The target was a DOG1 domain-containing protein.

Target sequence: MAPSRTDNPEMAKKHLKVRTKAKRLKTEMGKVREDQLCLIEEQSKLMTRFGEIERQCNELKQEAQMMAKQSALTRLKLELMLGILKAREGGDLVQAANLTRFLRKIVAMEKANAI

Starting nanobody binder, numbered sequentially along the chain: QWQLVESGGGLVQAGGSLRLSCTASGFDSSKLYRAWYRQTAGNEREWVAFIDPGGNAFYAKSVKGRFTISRDNAKNTVYLQMNSLKPEDTAVYYCATIGIGGPYTLNEHWGQGTPVTVSS

Predicted starting complex, target first:
Amino acid sequence: MAPSRTDNPEMAKKHLKVRTKAKRLKTEMGKVREDQLCLIEEQSKLMTRFGEIERQCNELKQEAQMMAKQSALTRLKLELMLGILKAREGGDLVQAANLTRFLRKIVAMEKANAI
Amino acid sequence: QWQLVESGGGLVQAGGSLRLSCTASGFDSSKLYRAWYRQTAGNEREWVAFIDPGGNAFYAKSVKGRFTISRDNAKNTVYLQMNSLKPEDTAVYYCATIGIGGPYTLNEHWGQGTPVTVSS
């Protein structure tokens, strides 16, 4: 004798389908939360890296300015030294003395800026 | 035919500011070195500031951080901005333009001087 059934098989299937969909949505919301936390962490790392890059650029700019000053003074000193040698070779001792005096002024200016 | 004309000197109170100007006429100073010197009575001229053709500036220790030399090649002019002036800055200020020409010639051009007085 087959017993009577109390539940509709279609209703039982609907209830299971709703529970399965609810669990999927809960899992998907958890993944979204994890992704949001990861994005916030990556944004923080990028902001830190930008700050460090900006600091390094400022340091390089100041170093480049100092190197330009040193290069300009070095070129001037070399030109004066060559001029002194050429004046001595030509017997123009007055011009050699004038160029030597100027070279001494440049060296003194360089020492004053080094301190 | 050539001239260096200085201006901007005068009387100022300690802590004040002045801007000196020196304009070259009759020659092009854009490739030349420019400098400021100062002199008190009974003393030799003292170097103050120096600027090369590329705009690199150099200062005496006594004025570093207070004075700024600059140049405007289009106007053939060099400037000395003097800030935080002290009574010991009182002097006659001279503009100099310095060239090293070929063939290895040193040419110095000096202004007439502009007096600066800093009162306490």

All structures and binding outcomes described here were computed, not measured.

## Step 1: positions 50 and 105

The starting binder, which had no reliable pose, was changed from phenylalanine 50 to valine in CDR2 and threonine 105 to valine in CDR3. The pair was predicted to impair binding. The variant's placement was also uncertain, so contacts could not explain the result.

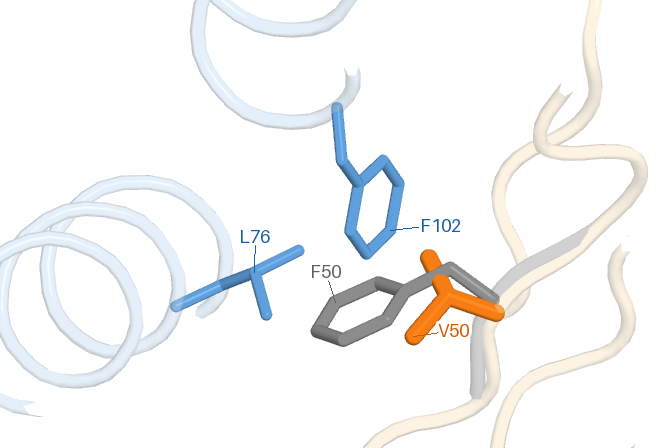
Phenylalanine 50 to valine near target Leu76 and Phe102, with the old binder overlaid on the new pose (old side chain gray, new orange, target blue). These views use one predicted model apiece and draw its polar contacts as dashes; some don't hold up in repeat predictions, and the text doesn't count them.

## Step 2: positions 101 and 105

The starting CDR3 received glycine 101 to isoleucine and threonine 105 to serine. As a result, predicted affinity decreased. Neither version had a dependable pose to interpret, and the starting design remained the baseline.

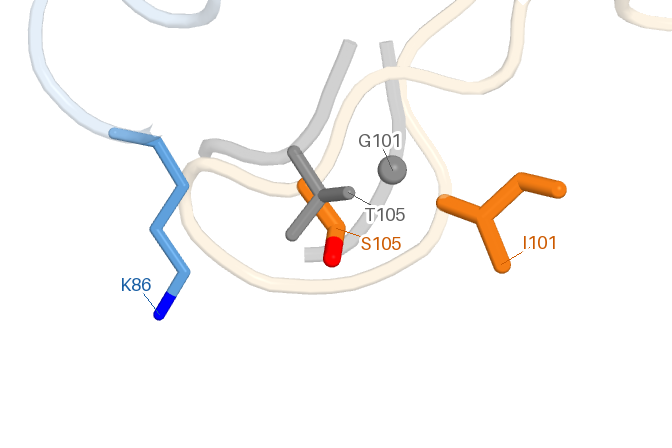
Glycine 101 to isoleucine and threonine 105 to serine, with target Lys86 and the old binder overlaid on the new pose.

## Step 3: position 103

The next replacement was proline 103 to aspartate, at a CDR3 site with no established contacts. Swapping it in left a far stronger predicted binder, which became the baseline. A credible pose emerged, with Asp103 grazing target Lys86. Charge attraction or release of proline's backbone constraint may have helped, since so slight a contact hardly explained the gain.

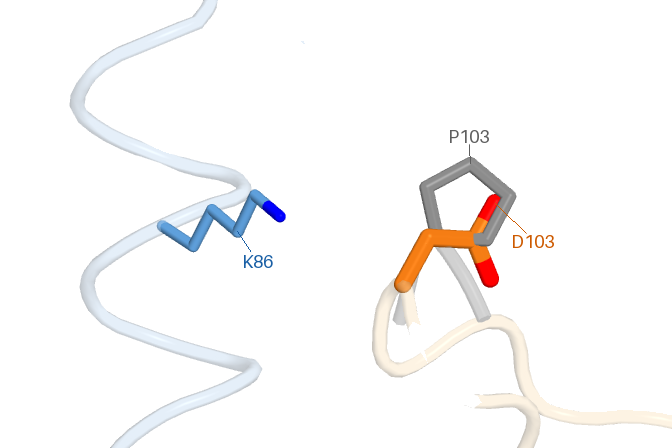
Proline 103 to aspartate, with target Lys86.

## Step 4: position 103

Changing aspartate 103 to phenylalanine removed the binder's negative charge beside target Lys86. This was expected to make binding much weaker. The pose became unreliable, suggesting that a small acidic group suited the site better than an aromatic ring, and Asp103 stayed.

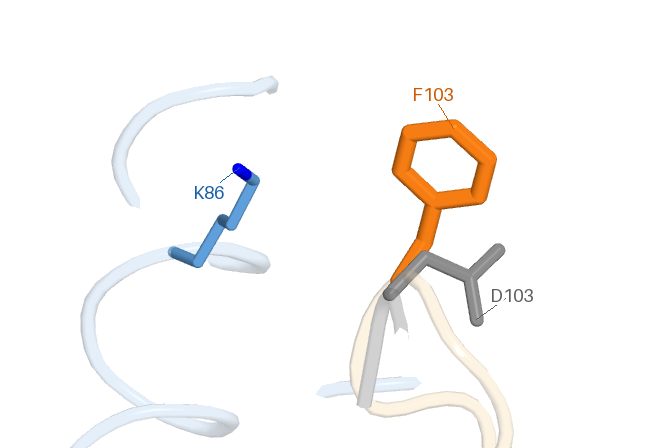
Aspartate 103 to phenylalanine, with target Lys86.

## Step 5: position 105

Threonine 105 to tyrosine enlarged a CDR3 residue in marginal contact with target Gln95. Afterward, modelled affinity was about the same. The ring rested against Gln95, but the added contact apparently contributed little, and the baseline kept Thr105.

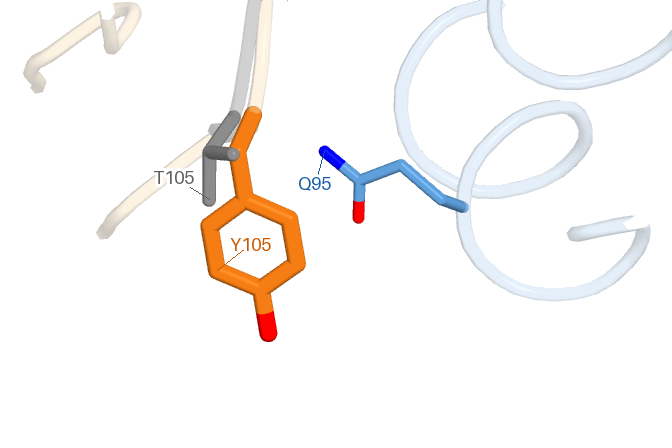
Threonine 105 to tyrosine, with target Gln95.

## Step 6: positions 59 and 103

The binder was altered by tyrosine 59 to asparagine in CDR2 and aspartate 103 to tyrosine. Tyr59 had made a backbone hydrogen bond to target Asn113, and Asp103 had grazed target Lys86. The predicted grip loosened greatly, and both replacements were dropped. No clear pose remained. The resemblance to step 4 implicated position 103, although Asn59 may have contributed.

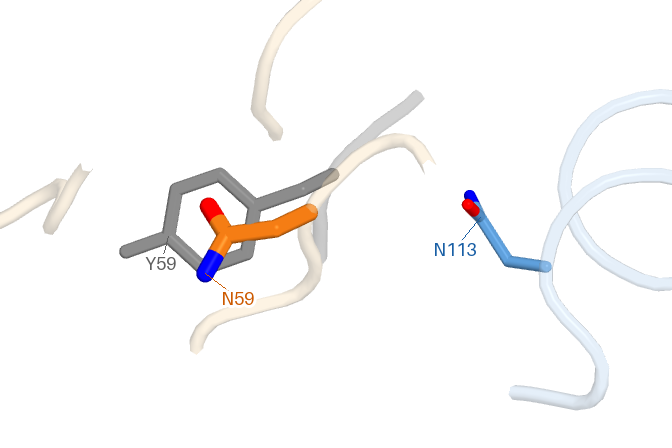
Tyrosine 59 to asparagine, with target Asn113.

## Step 7: position 33

Tyrosine 33 to leucine removed a CDR1 ring that lay against target Leu76. This single replacement was predicted to impair binding severely, and Tyr33 was retained. The variant could not be placed reliably. Leucine preserved hydrophobicity, so the site probably needed tyrosine's flat surface, reach or hydroxyl.

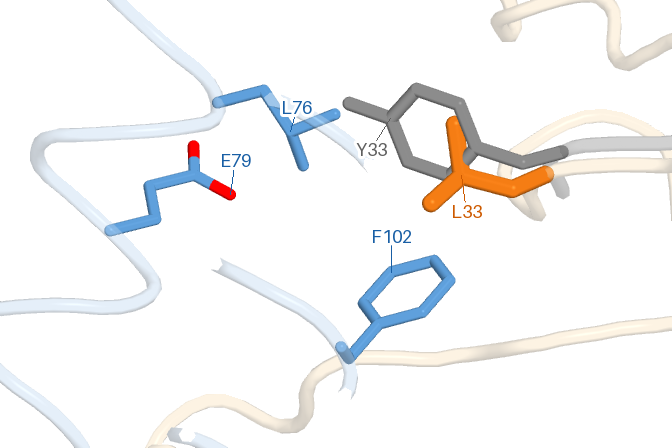
Tyrosine 33 to leucine, with target Leu76, Glu79 and Phe102.

## Step 8: positions 59 and 106

Tyrosine 59 to methionine, at the backbone link to target Asn113, accompanied leucine 106 to asparagine, where CDR3 met target Leu99 and Phe102. Computed affinity fell as a result, and the baseline stood.

Met59 only brushed target Ala114 and Ile115, and Asn106 found no stable partner. The pose shifted: binder Phe50 moved from target Met109 to Phe102, and binder Asn56 from target Lys69 to Ala72. Binder Phe58 lost target Met109, while binder Tyr33 gained a hydrogen bond to target Glu79. A polar amide probably suited Leu106's hydrophobic site poorly, but its effect was not isolated.

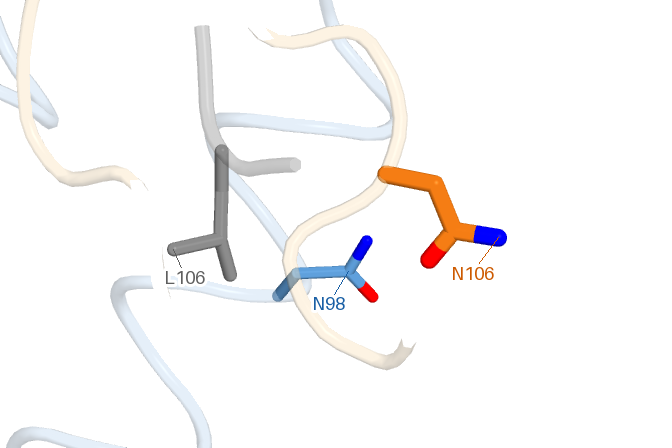
Leucine 106 to asparagine, with target Asn98 and the old binder overlaid on the new pose.

## Step 9: positions 56 and 108

Asparagine 56 to arginine changed a CDR2 residue resting on target Lys69, and glutamate 108 to aspartate shortened a CDR3 residue just reaching target Phe102. Swapping these in left a far weaker predicted binder, which was discarded. Its pose was uncertain. Repulsion between arginine and Lys69 was one possible cause, and aspartate's shorter reach another.

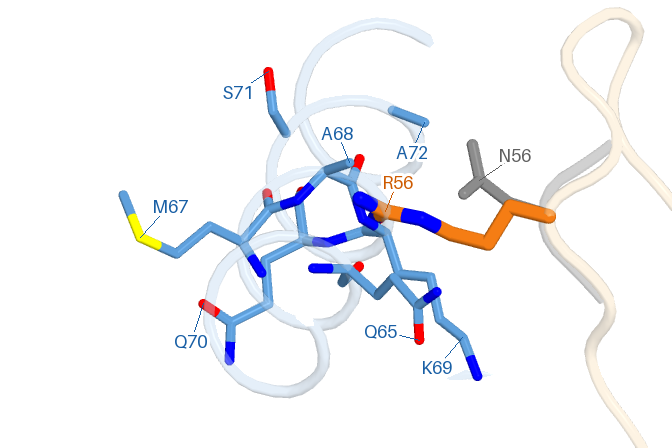
Asparagine 56 to arginine, overlaid on the earlier pose, with target Gln65 and Met67 through Ala72.

## Step 10: positions 98 and 104

CDR3 received isoleucine 98 to valine and tyrosine 104 to phenylalanine. Ile98 had contacted target Phe102, while Tyr104 lay across target Glu79, Leu82, Gly83 and Lys86. Adding the pair made essentially no difference to modelled binding, and neither was kept. Both residues preserved those contacts, suggesting that the hydroxyl at 104 was dispensable.

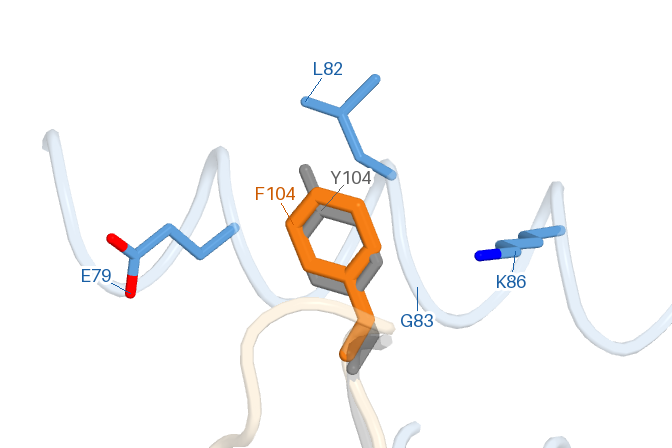
Tyrosine 104 to phenylalanine, with target Glu79, Leu82, Gly83 and Lys86.

## Step 11: positions 56 and 104

Asparagine 56 to tyrosine, beside target Lys69, was paired with tyrosine 104 to aspartate, on the target helix around Gly83. After these replacements, predicted affinity was much lower, and the baseline was unchanged. No trustworthy pose was found. Losing the ring and placing an acid near target Glu79 were plausible causes, as was added bulk at 56.

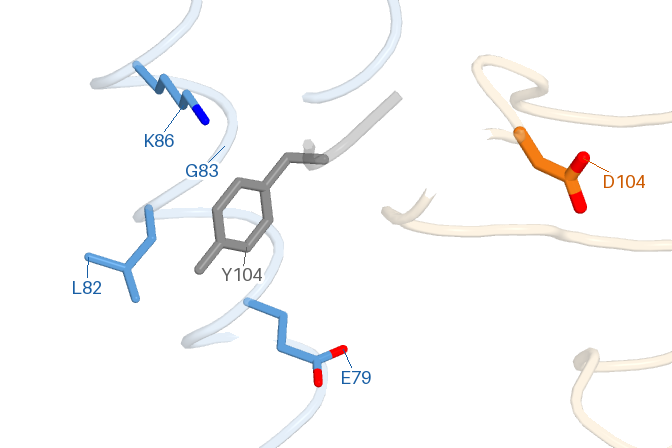
Tyrosine 104 to aspartate, overlaid on the earlier pose, with target Glu79, Leu82, Gly83 and Lys86.

## Step 12: positions 58 and 59

CDR2 was altered by phenylalanine 58 to tyrosine and tyrosine 59 to histidine. Phe58 had packed against target Lys69, Leu73, Met109 and Asn113, beside the backbone bond from Tyr59. The computed grip stayed much as it was, and the pair was not adopted. Tyr58 kept that packing and hydrogen-bonded to the Lys69 backbone, whereas His59 only skimmed Asn113. The gain and loss may have cancelled.

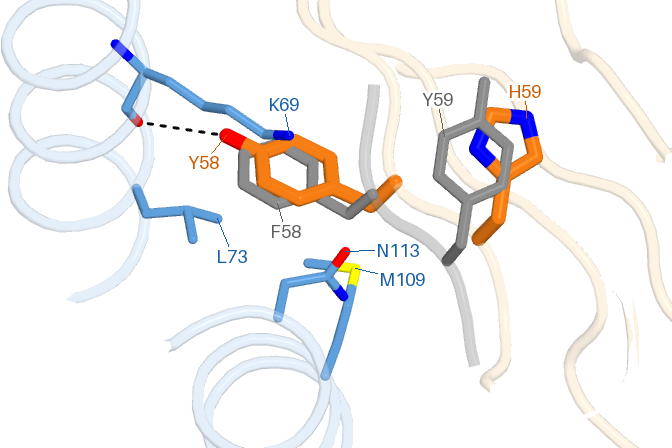
Phenylalanine 58 to tyrosine and tyrosine 59 to histidine, with target Lys69, Leu73, Met109 and Asn113.

## Step 13: positions 100 and 106

Isoleucine 100 to tyrosine enlarged the CDR3 residue on target Leu80, while leucine 106 to alanine trimmed the one on target Leu99 and Phe102. The combination sharply impaired predicted binding and was set aside. The pose became doubtful, perhaps through crowding at 100, lost hydrophobic packing at 106, or both.

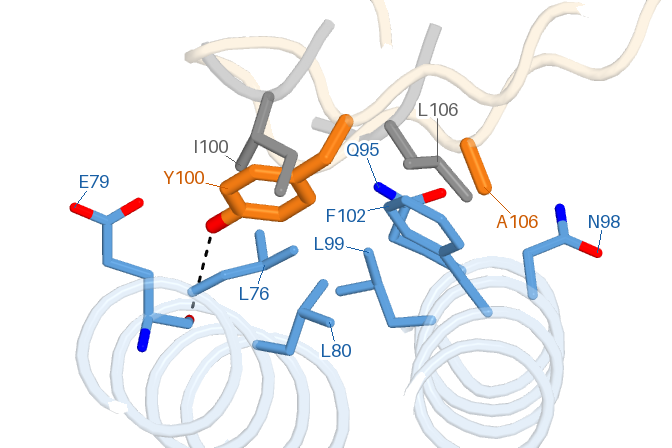
Isoleucine 100 to tyrosine and leucine 106 to alanine, with target residues including Leu80, Leu99 and Phe102.

## Step 14: position 108

Glutamate 108 to tyrosine replaced a binder acid that lightly touched target Phe102. As a result, modelled affinity decreased, and Glu108 stayed. The ring likewise only grazed Phe102. Binder Asp103 gained a backbone hydrogen bond to target Gln95, but binder Ile100 lost target Leu80. The cost may have come from disturbed loop packing or from the missing charge.

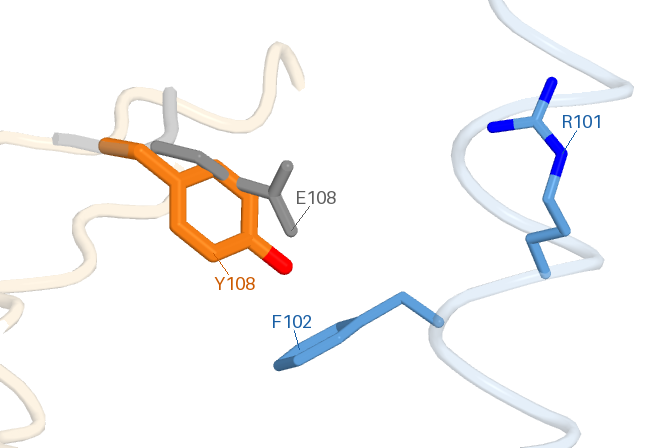
Glutamate 108 to tyrosine, with target Arg101 and Phe102.

## Step 15: positions 29 and 100

Serine 29 to phenylalanine, at a CDR1 site without lasting target contact, accompanied isoleucine 100 to leucine, against target Leu80. Swapping in both gave a stronger predicted binder and a new baseline.

Phe29 still had no consistent partner, and Leu100 stayed on Leu80. Binder Glu108 gained salt bridges to target Arg101 and Lys105, while binder Phe50 and Lys61 lost packing against target Leu76 and Ala112, respectively. Leucine's different branching may have let CDR3 settle differently, but neither replacement could be credited alone.

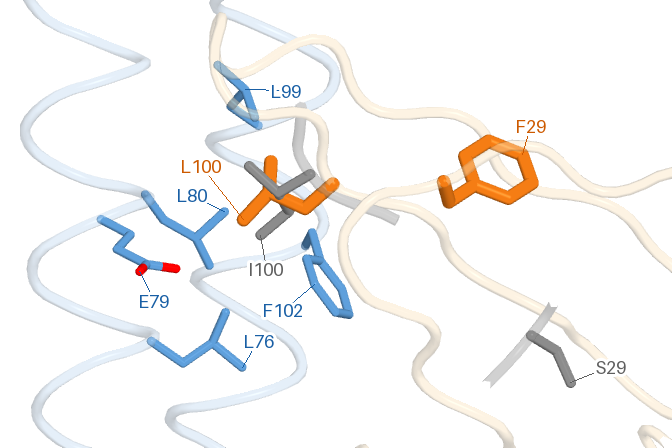
Isoleucine 100 to leucine and serine 29 to phenylalanine, with target Leu76, Glu79, Leu80, Leu99 and Phe102.

## Step 16: positions 56 and 59

CDR2 received asparagine 56 to tyrosine and tyrosine 59 to threonine. In this baseline, Asn56 rested on target Lys69, and Tyr59 only brushed target Ala112 and Asn113. Adding the pair was expected to weaken binding, so it was dropped. Tyr56 packed against target Ala68 and Lys69, and Thr59 made a backbone hydrogen bond to Asn113. However, binder Glu108 lost its salt bridge to target Arg101, which may have outweighed these gains.

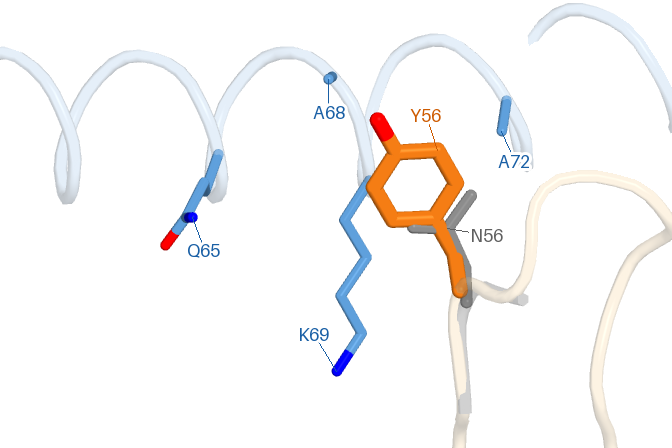
Asparagine 56 to tyrosine, with target Gln65, Ala68, Lys69 and Ala72.

## Step 17: positions 58 and 98

Phenylalanine 58 to methionine was combined with isoleucine 98 to tryptophan. Phe58 had contacted target Lys69, Leu73 and Asn113, and Ile98 target Phe102. After the change, predicted affinity was higher, and both replacements entered the baseline.

Met58 lay against target Leu73, Met109, Glu110 and Asn113, and Trp98 spanned target Phe102 and Lys105. Binder framework residue Tyr37 gained packing against Met109, although binder Glu108 lost its bridge to Lys105. A flexible chain and a broader ring may together have fitted the helices more closely.

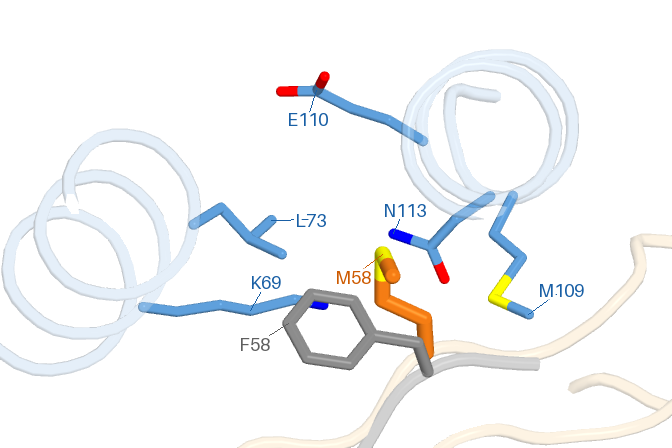
Phenylalanine 58 to methionine, with target Lys69, Leu73, Met109, Glu110 and Asn113.

## Step 18: positions 56 and 100

The binder was altered by asparagine 56 to aspartate and leucine 100 to valine, at its contacts with target Lys69 and Leu80, respectively. Its modelled grip loosened greatly, and the pair was rejected. Asp56 scarcely reached Lys69 despite their opposite charges, and Val100 held no persistent contact. Valine was probably too short, though either replacement could have caused the decline.

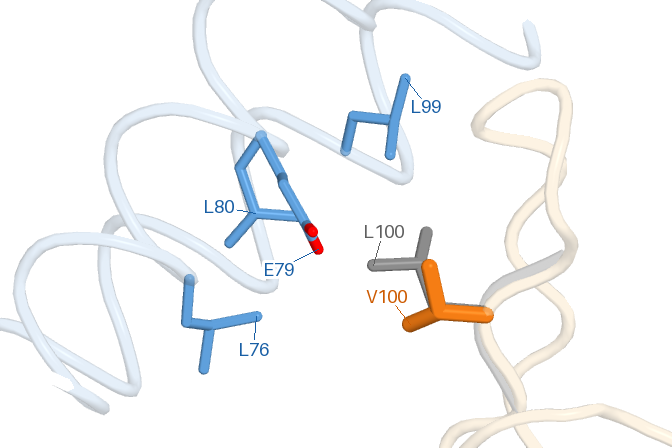
Leucine 100 to valine, with target Leu76, Glu79, Leu80 and Leu99.

## The resulting design and the target's preferences

The best design came from step 17 and carried Phe29, Met58, Trp98, Leu100 and Asp103. It was predicted to bind far better than the start, with moderate confidence in its interface.

Final sequence: QWQLVESGGGLVQAGGSLRLSCTASGFDFSKLYRAWYRQTAGNEREWVAFIDPGGNAMYAKSVKGRFTISRDNAKNTVYLQMNSLKPEDTAVYYCATWGLGGDYTLNEHWGQGTPVTVSS

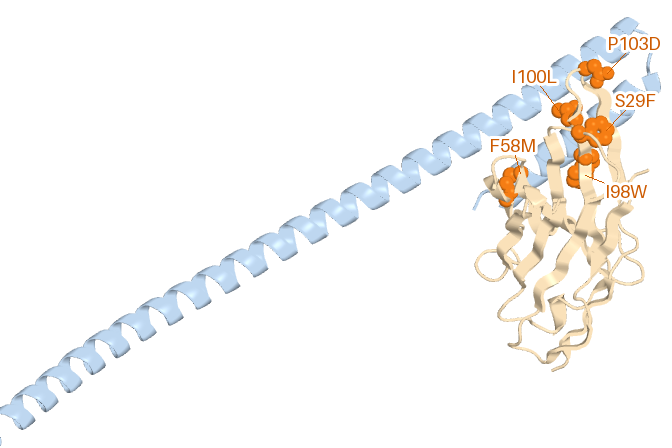
The final complex, with the target pale blue, the binder pale orange and side chains differing from the start as orange spheres.

The predictions favored hydrophobic coverage of the target's helices. Binder Tyr33 covered target Leu76 and Phe102, Leu100 reached target Leu80, Trp98 spanned target Phe102 and Lys105, and Leu106 met target Asn98, Leu99 and Phe102. Binder position 104 appeared to need an aromatic ring over target Gly83, with tyrosine or phenylalanine serving. Binder Tyr37, Trp47, Phe50 and Met58 gathered around target Met109.

The favored polar contacts were salt bridges from binder Lys31 to target Glu79 and from binder Glu108 to target Arg101, with hydrogen bonds involving backbone atoms from binder Ala57 to target Lys69 and from binder Tyr59 and Lys64 to target Asn113. Aspartate at binder position 103 gave the only predicted gain traceable to a single replacement.

On the binder, the predictions argued most directly against leucine at 33, proline or phenylalanine at 103, and tyrosine at 108. Paired replacements also cautioned, less conclusively, against replacing Asn56, placing valine or tyrosine at 100, putting an acid at 104, or making 106 small or polar.